The target was a DUF2187 domain-containing protein from Enterococcus.

Target sequence: MEQINIGQTYRCQPVGTKKHVEGTIEKLYLNTALIIVTACEEEDKEWVFECNHRMIVTFNNIHAAIHAA

Starting minibinder sequence: SEQEKEELVENVRVFRSVVENFEVSPEKAKVYVRAAKAAYGVVRAQGSKAYDGPAERFRKKIEAVEKIKDPKEKKKAALKAFDEHIADIKAQ

All structures and outcomes here were computed rather than measured, and real binding may differ.

## Candidate 1: R34W and A38Y

Binding of the target after R34W and A38Y was predicted to deteriorate relative to the starting design, the first incumbent. On the binder's second helix, R34 had rested against target W47, while A38 had grazed target V15 and W47. With aromatic rings at both positions, the binder could not be placed reliably, and neither edit could be blamed alone.

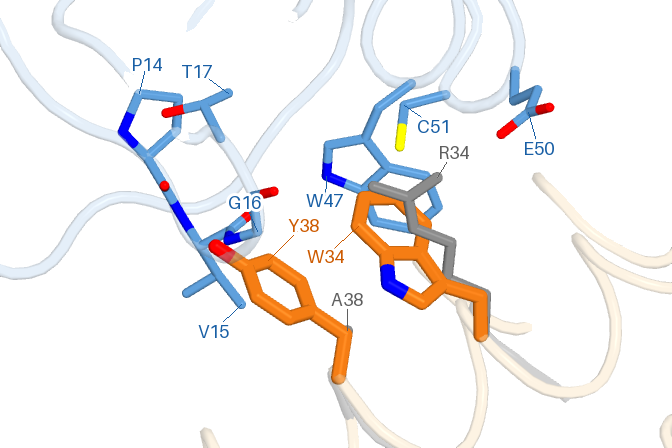
R34W and A38Y laid onto the earlier pose near target V15 and W47, with old side chains gray, new ones orange and target residues blue. The close-ups each come from a single predicted structure, whose polar contacts are dashed; the discussion ignores those that don't recur across predictions.

## Candidate 2: Q3I and E10F

On this prediction, Q3I and E10F would make binding weaker. In the binder's first helix, Q3 had lain against target L30 and E10 against target Y29. Hydrophobic replacements might seem to suit such neighbors, yet the pair left the complex without a dependable arrangement.

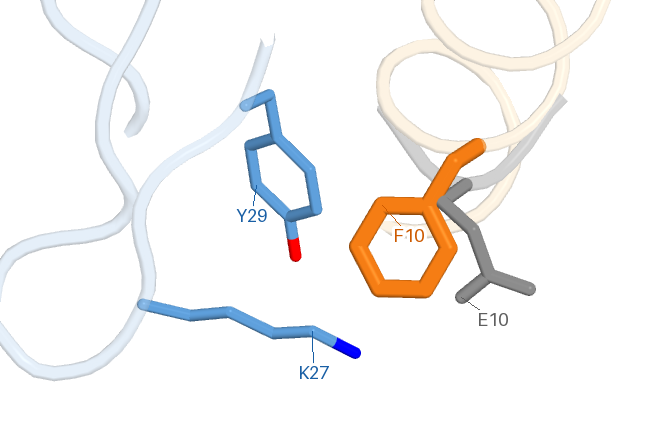
E10F beside target K27 and Y29.

## Candidate 3: R34W

Consider R34W alone, which tended to worsen predicted binding. Arginine had leaned on target W47, whereas the tryptophan variant had no trustworthy placement. A flexible, positively charged side chain can lie favorably along an aromatic ring, and a bulky, neutral indole may have been a poor substitute.

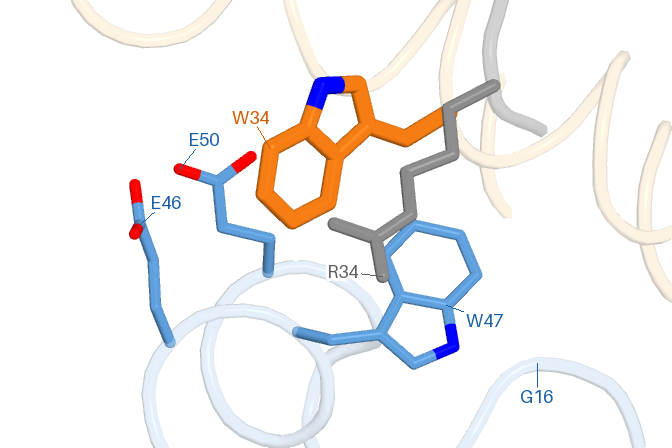
R34W among target G16, E46, W47 and E50.

## Candidate 4: F15R

Modelled binding after F15R deteriorated. F15, on the binder's first helix, had made a nonpolar contact with target I56, and with arginine there the docking became uncertain. Bringing a charge against that hydrocarbon side chain probably carried a cost.

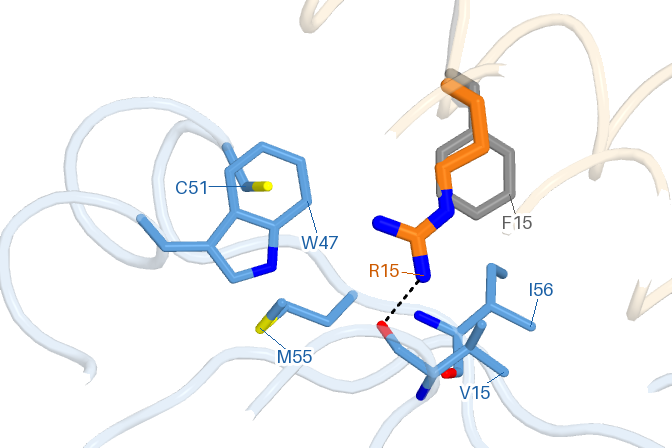
F15R near target V15, W47, M55 and I56.

## Candidate 5: E10R

By the prediction, E10R would weaken binding. The binder's glutamate had sat against target Y29, and reversing its charge left no reliable complex to inspect. Repulsion from nearby target K27 was a plausible cause.

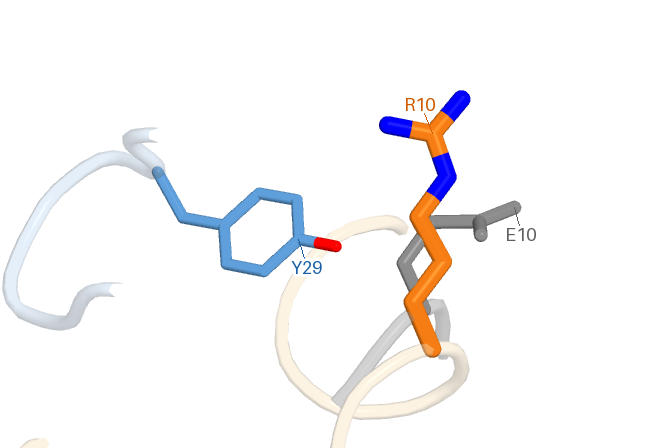
E10R next to target Y29.

## Candidate 6: E4F and V14S

Consider E4F with V14S, a pair that tended to worsen computed binding. On the binder's first helix, E4 had only brushed target L30, but V14 had nestled against target L34 and I56. The variant's position on the target was unresolved. Putting a small polar serine at that hydrophobic patch seemed the likelier liability, although the edits were not tested separately.

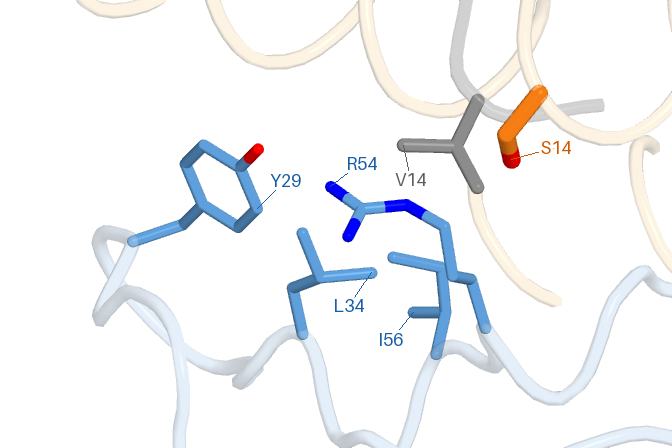
V14S among target Y29, L34, R54 and I56.

## Candidate 7: R34I

Binding after R34I was expected to deteriorate. The binder's arginine had met target W47, but no convincing complex emerged with isoleucine. Hydrophobic character alone appeared insufficient here, perhaps because the short, branched side chain lacked arginine's reach and charge.

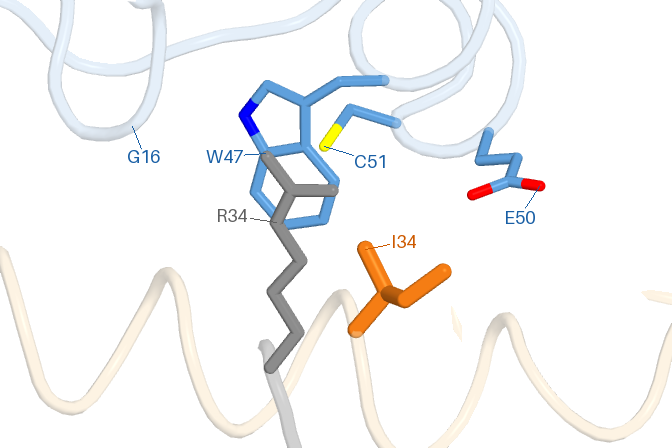
R34I near target G16, W47, E50 and C51.

## Candidate 8: E7Y

On this prediction, E7Y would make binding little different. E7, on the binder's first helix, had touched target Y29 and L30 and formed a hydrogen bond to the L30 backbone. Tyrosine kept both neighbors but gave up the bond, a loss its broader surface may have offset. The starting design remained the incumbent.

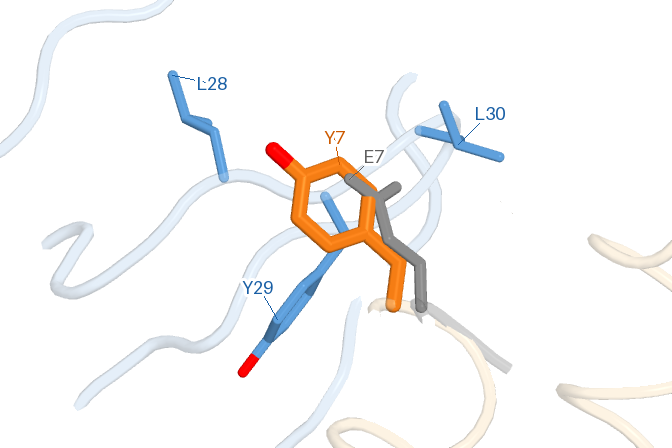
E7Y alongside target L28, Y29 and L30.

## Candidate 9: E10D and A38T

Consider E10D with A38T, which greatly improved predicted binding. Binder E10 had simply lain against target Y29. Aspartate, shorter by one methylene, kept that contact while adding a hydrogen bond to Y29 and a salt bridge to target K27, apparently because it held the same charge in a better place.

On the second helix, binder A38 had only skimmed target V15 and W47, whereas threonine settled against V15, a reasonable partner for its methyl group. Binder E7 also gained contact with target N31. Either edit could have contributed, and both were carried forward in the new incumbent.

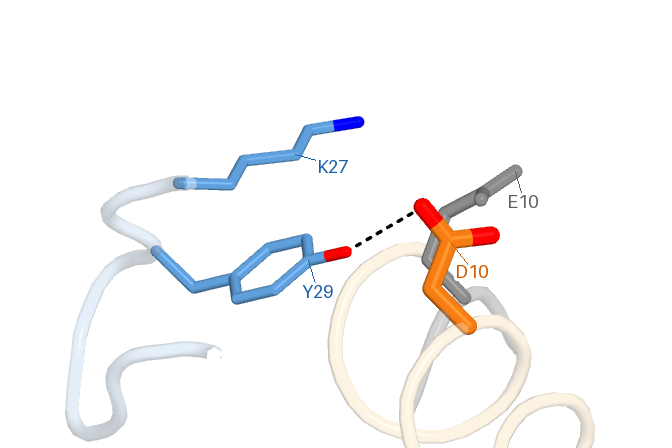
E10D beside target K27 and Y29.

## Candidate 10: D10L

Predicted binding after D10L deteriorated sharply. Leucine could supply neither the salt bridge to target K27 nor the hydrogen bond to target Y29, and the binder no longer had a credible placement. Since leucine branches much as aspartate does, the result suggested that the carboxylate mattered more than the shape.

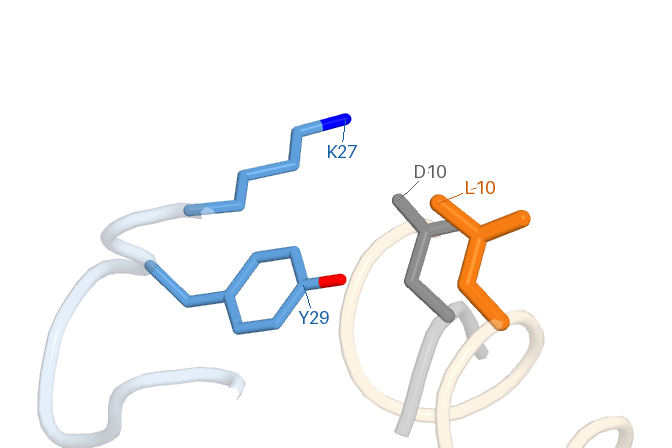
D10L with target K27 and Y29.

## Candidate 11: V31F

As modelled, V31F would make binding far weaker. V31, on the binder's second helix, had touched target E50, and phenylalanine reached target E46 and W47 as well. Other contacts appeared, including a hydrogen bond from binder R34 to the backbone of target G16, but binder E7 lost its bonds to the backbone of target N31 and T32. Accommodating the ring may have shifted the binder at the expense of its first helix.

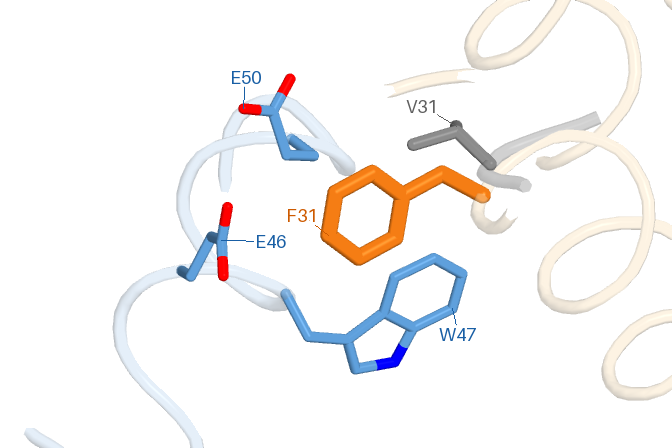
V31F near target E46, W47 and E50.

## Candidate 12: V14L

Consider V14L, which worsened computed binding by a wide margin. Leucine met target I56 just as valine had, but binder D10 lost its salt bridge to target K27 and its hydrogen bond to target Y29, and binder E7 parted from target N31. In this incumbent, the longer side chain seemed to disturb contacts one and two turns along the helix.

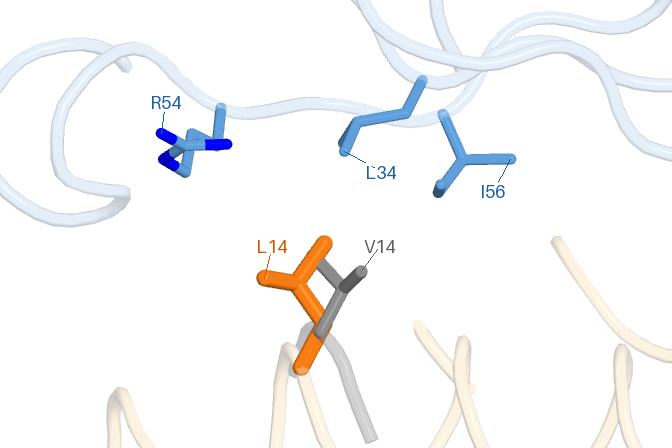
V14L among target L34, R54 and I56.

## Candidate 13: R34M

Binding after R34M was predicted to deteriorate greatly. Methionine preserved the contact with target W47, while binder E7 lost a hydrogen bond to target T32. A long, flexible chain was apparently not enough without arginine's charged end, though the contacts did not fully explain so large a decline.

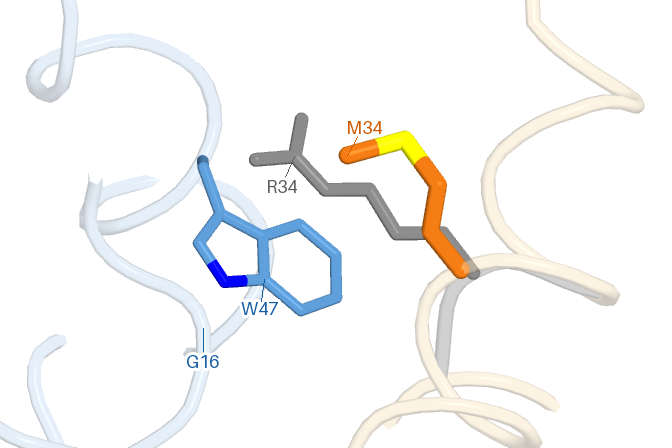
R34M beside target G16 and W47.

## Candidate 14: S48I

On this prediction, S48I would make binding stronger. S48, in a binder loop, had made no consistent contact with the target, and isoleucine only just reached target N31. So light a touch hardly explained the gain, which might instead have reflected a change in the loop's conformation. S48I joined E10D and A38T in the incumbent.

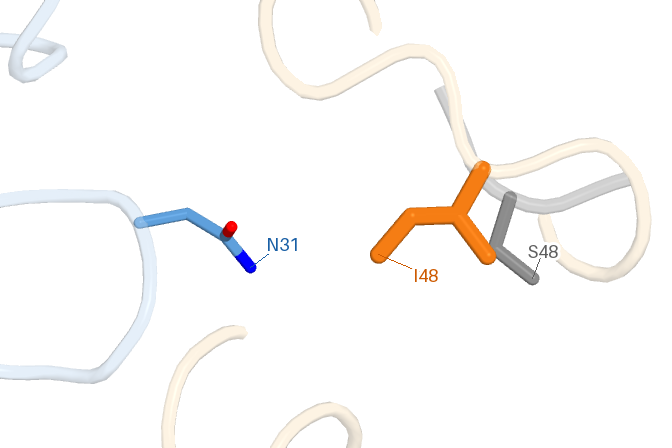
S48I near target N31.

## Candidate 15: F22T

Consider F22T, which tended to improve modelled binding. In the loop after the binder's first helix, F22 had pressed against target E50, which threonine scarcely reached. A small polar residue may have been an easier neighbor for that carboxylate than a large hydrophobic ring. The gain came even though binder D10 lost its hydrogen bond to target Y29, and this candidate became the incumbent.

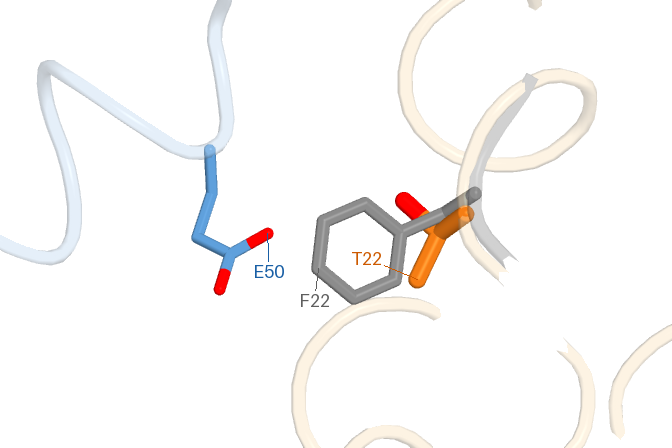
F22T next to target E50.

## Candidate 16: D10Y and R34W

Computed binding after D10Y and R34W deteriorated severely. In the incumbent, binder D10 paired with target K27 and touched target Y29, while binder R34 lay against target W47 and hydrogen-bonded to the backbone of target G16. With both charges exchanged for rings, no reliable complex was obtained. The result agreed with earlier losses at each position, but could not be divided between the edits.

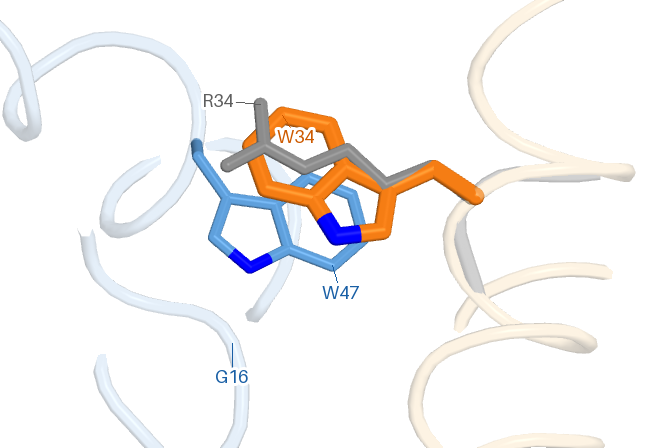
R34W laid onto the earlier pose beside target G16 and W47.

## Candidate 17: V14L

By this prediction, V14L would leave binding about the same. Where valine had touched target I56, leucine now also reached target L34, R54 and M55. Binder E7 gained hydrogen bonds to the backbone of target N31 and T32, while binder N11 lost its bond to T32, changes that may have balanced out. The edit was not kept. It had been far more damaging before S48I and F22T, so its effect depended on the surrounding sequence.

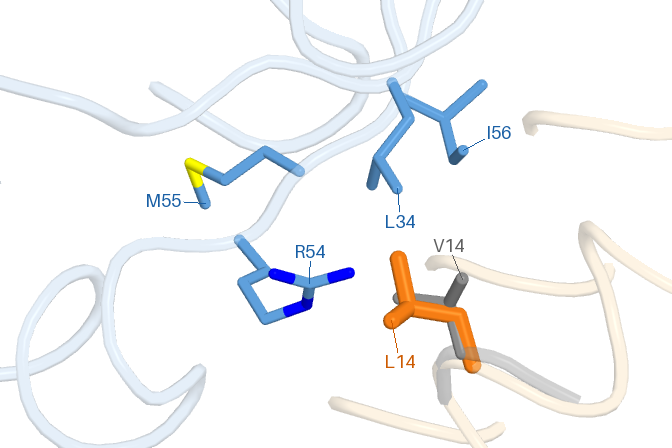
V14L among target L34, R54, M55 and I56.

## Candidate 18: R34Y

Consider R34Y, which tended to worsen predicted binding. Tyrosine retained both the hydrogen bond to the backbone of target G16 and the contact with target W47, and added packing against G16. Binder E7 also gained bonds to the backbone of target N31 and T32. These contacts did not account for the decline, but loss of the positive charge, common to every replacement at this position, might have. The incumbent stood.

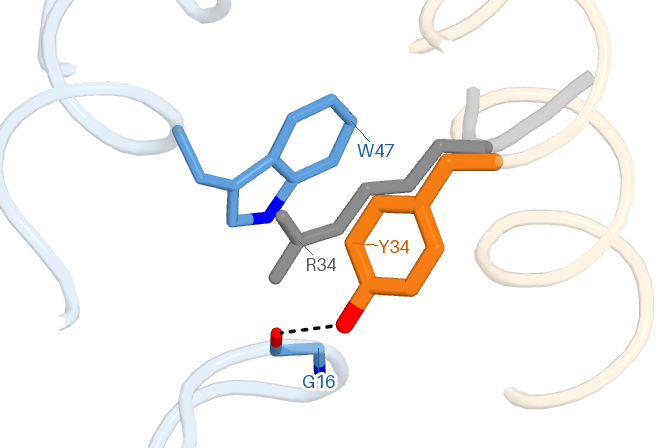
R34Y beside target G16 and W47.

## The best design and its interface

The best design was candidate 15, which carried E10D, F22T, A38T and S48I. It was predicted to bind far better than the starting design, and its interface was modelled with confidence.

Final sequence: SEQEKEELVDNVRVFRSVVENTEVSPEKAKVYVRAAKTAYGVVRAQGIKAYDGPAERFRKKIEAVEKIKDPKEKKKAALKAFDEHIADIKAQ

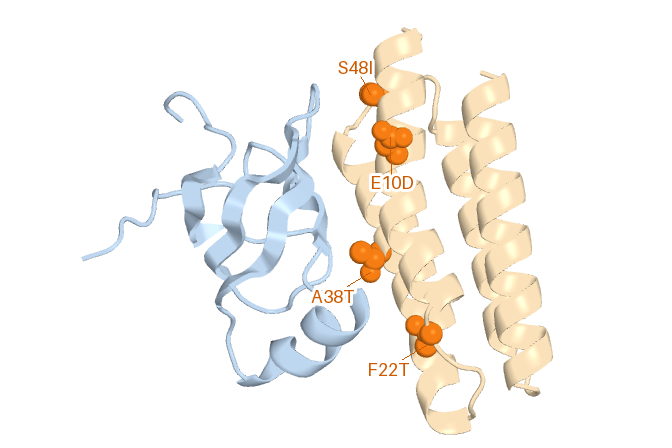
The whole final complex, with the target pale blue, the binder pale orange and side chains that differ from the start as orange spheres.

On the binder's first helix, the predictions favored a short acidic residue at position 10, paired with target K27 and resting against target Y29. They also favored retaining nonpolar binder V14 and F15 over target I56, with leucine at position 14 tolerated in only one background. Binder E7 and N11 supplied hydrogen bonds to target L30 and T32, respectively, although tyrosine served about equally at position 7.

On the second helix, the predictions favored arginine at position 34, against target W47 and the G16 backbone, and a compact valine at position 31 beside target E50. Threonine at binder position 38 fitted against target V15, though its benefit was never isolated. In the binder's loops, a small polar residue was preferred at 22 and isoleucine at 48. Binder K28 formed a salt bridge with target E50, and binder Q3, V18, V42 and Q46 completed the interface, but none of these was varied alone.

The predictions argued against a hydrophobic or positive residue at binder position 10, arginine at 15, phenylalanine beside target E50, and every replacement tried for binder R34. Overall, they favored well-placed charges around a nonpolar center over larger side chains that merely touched more of the target.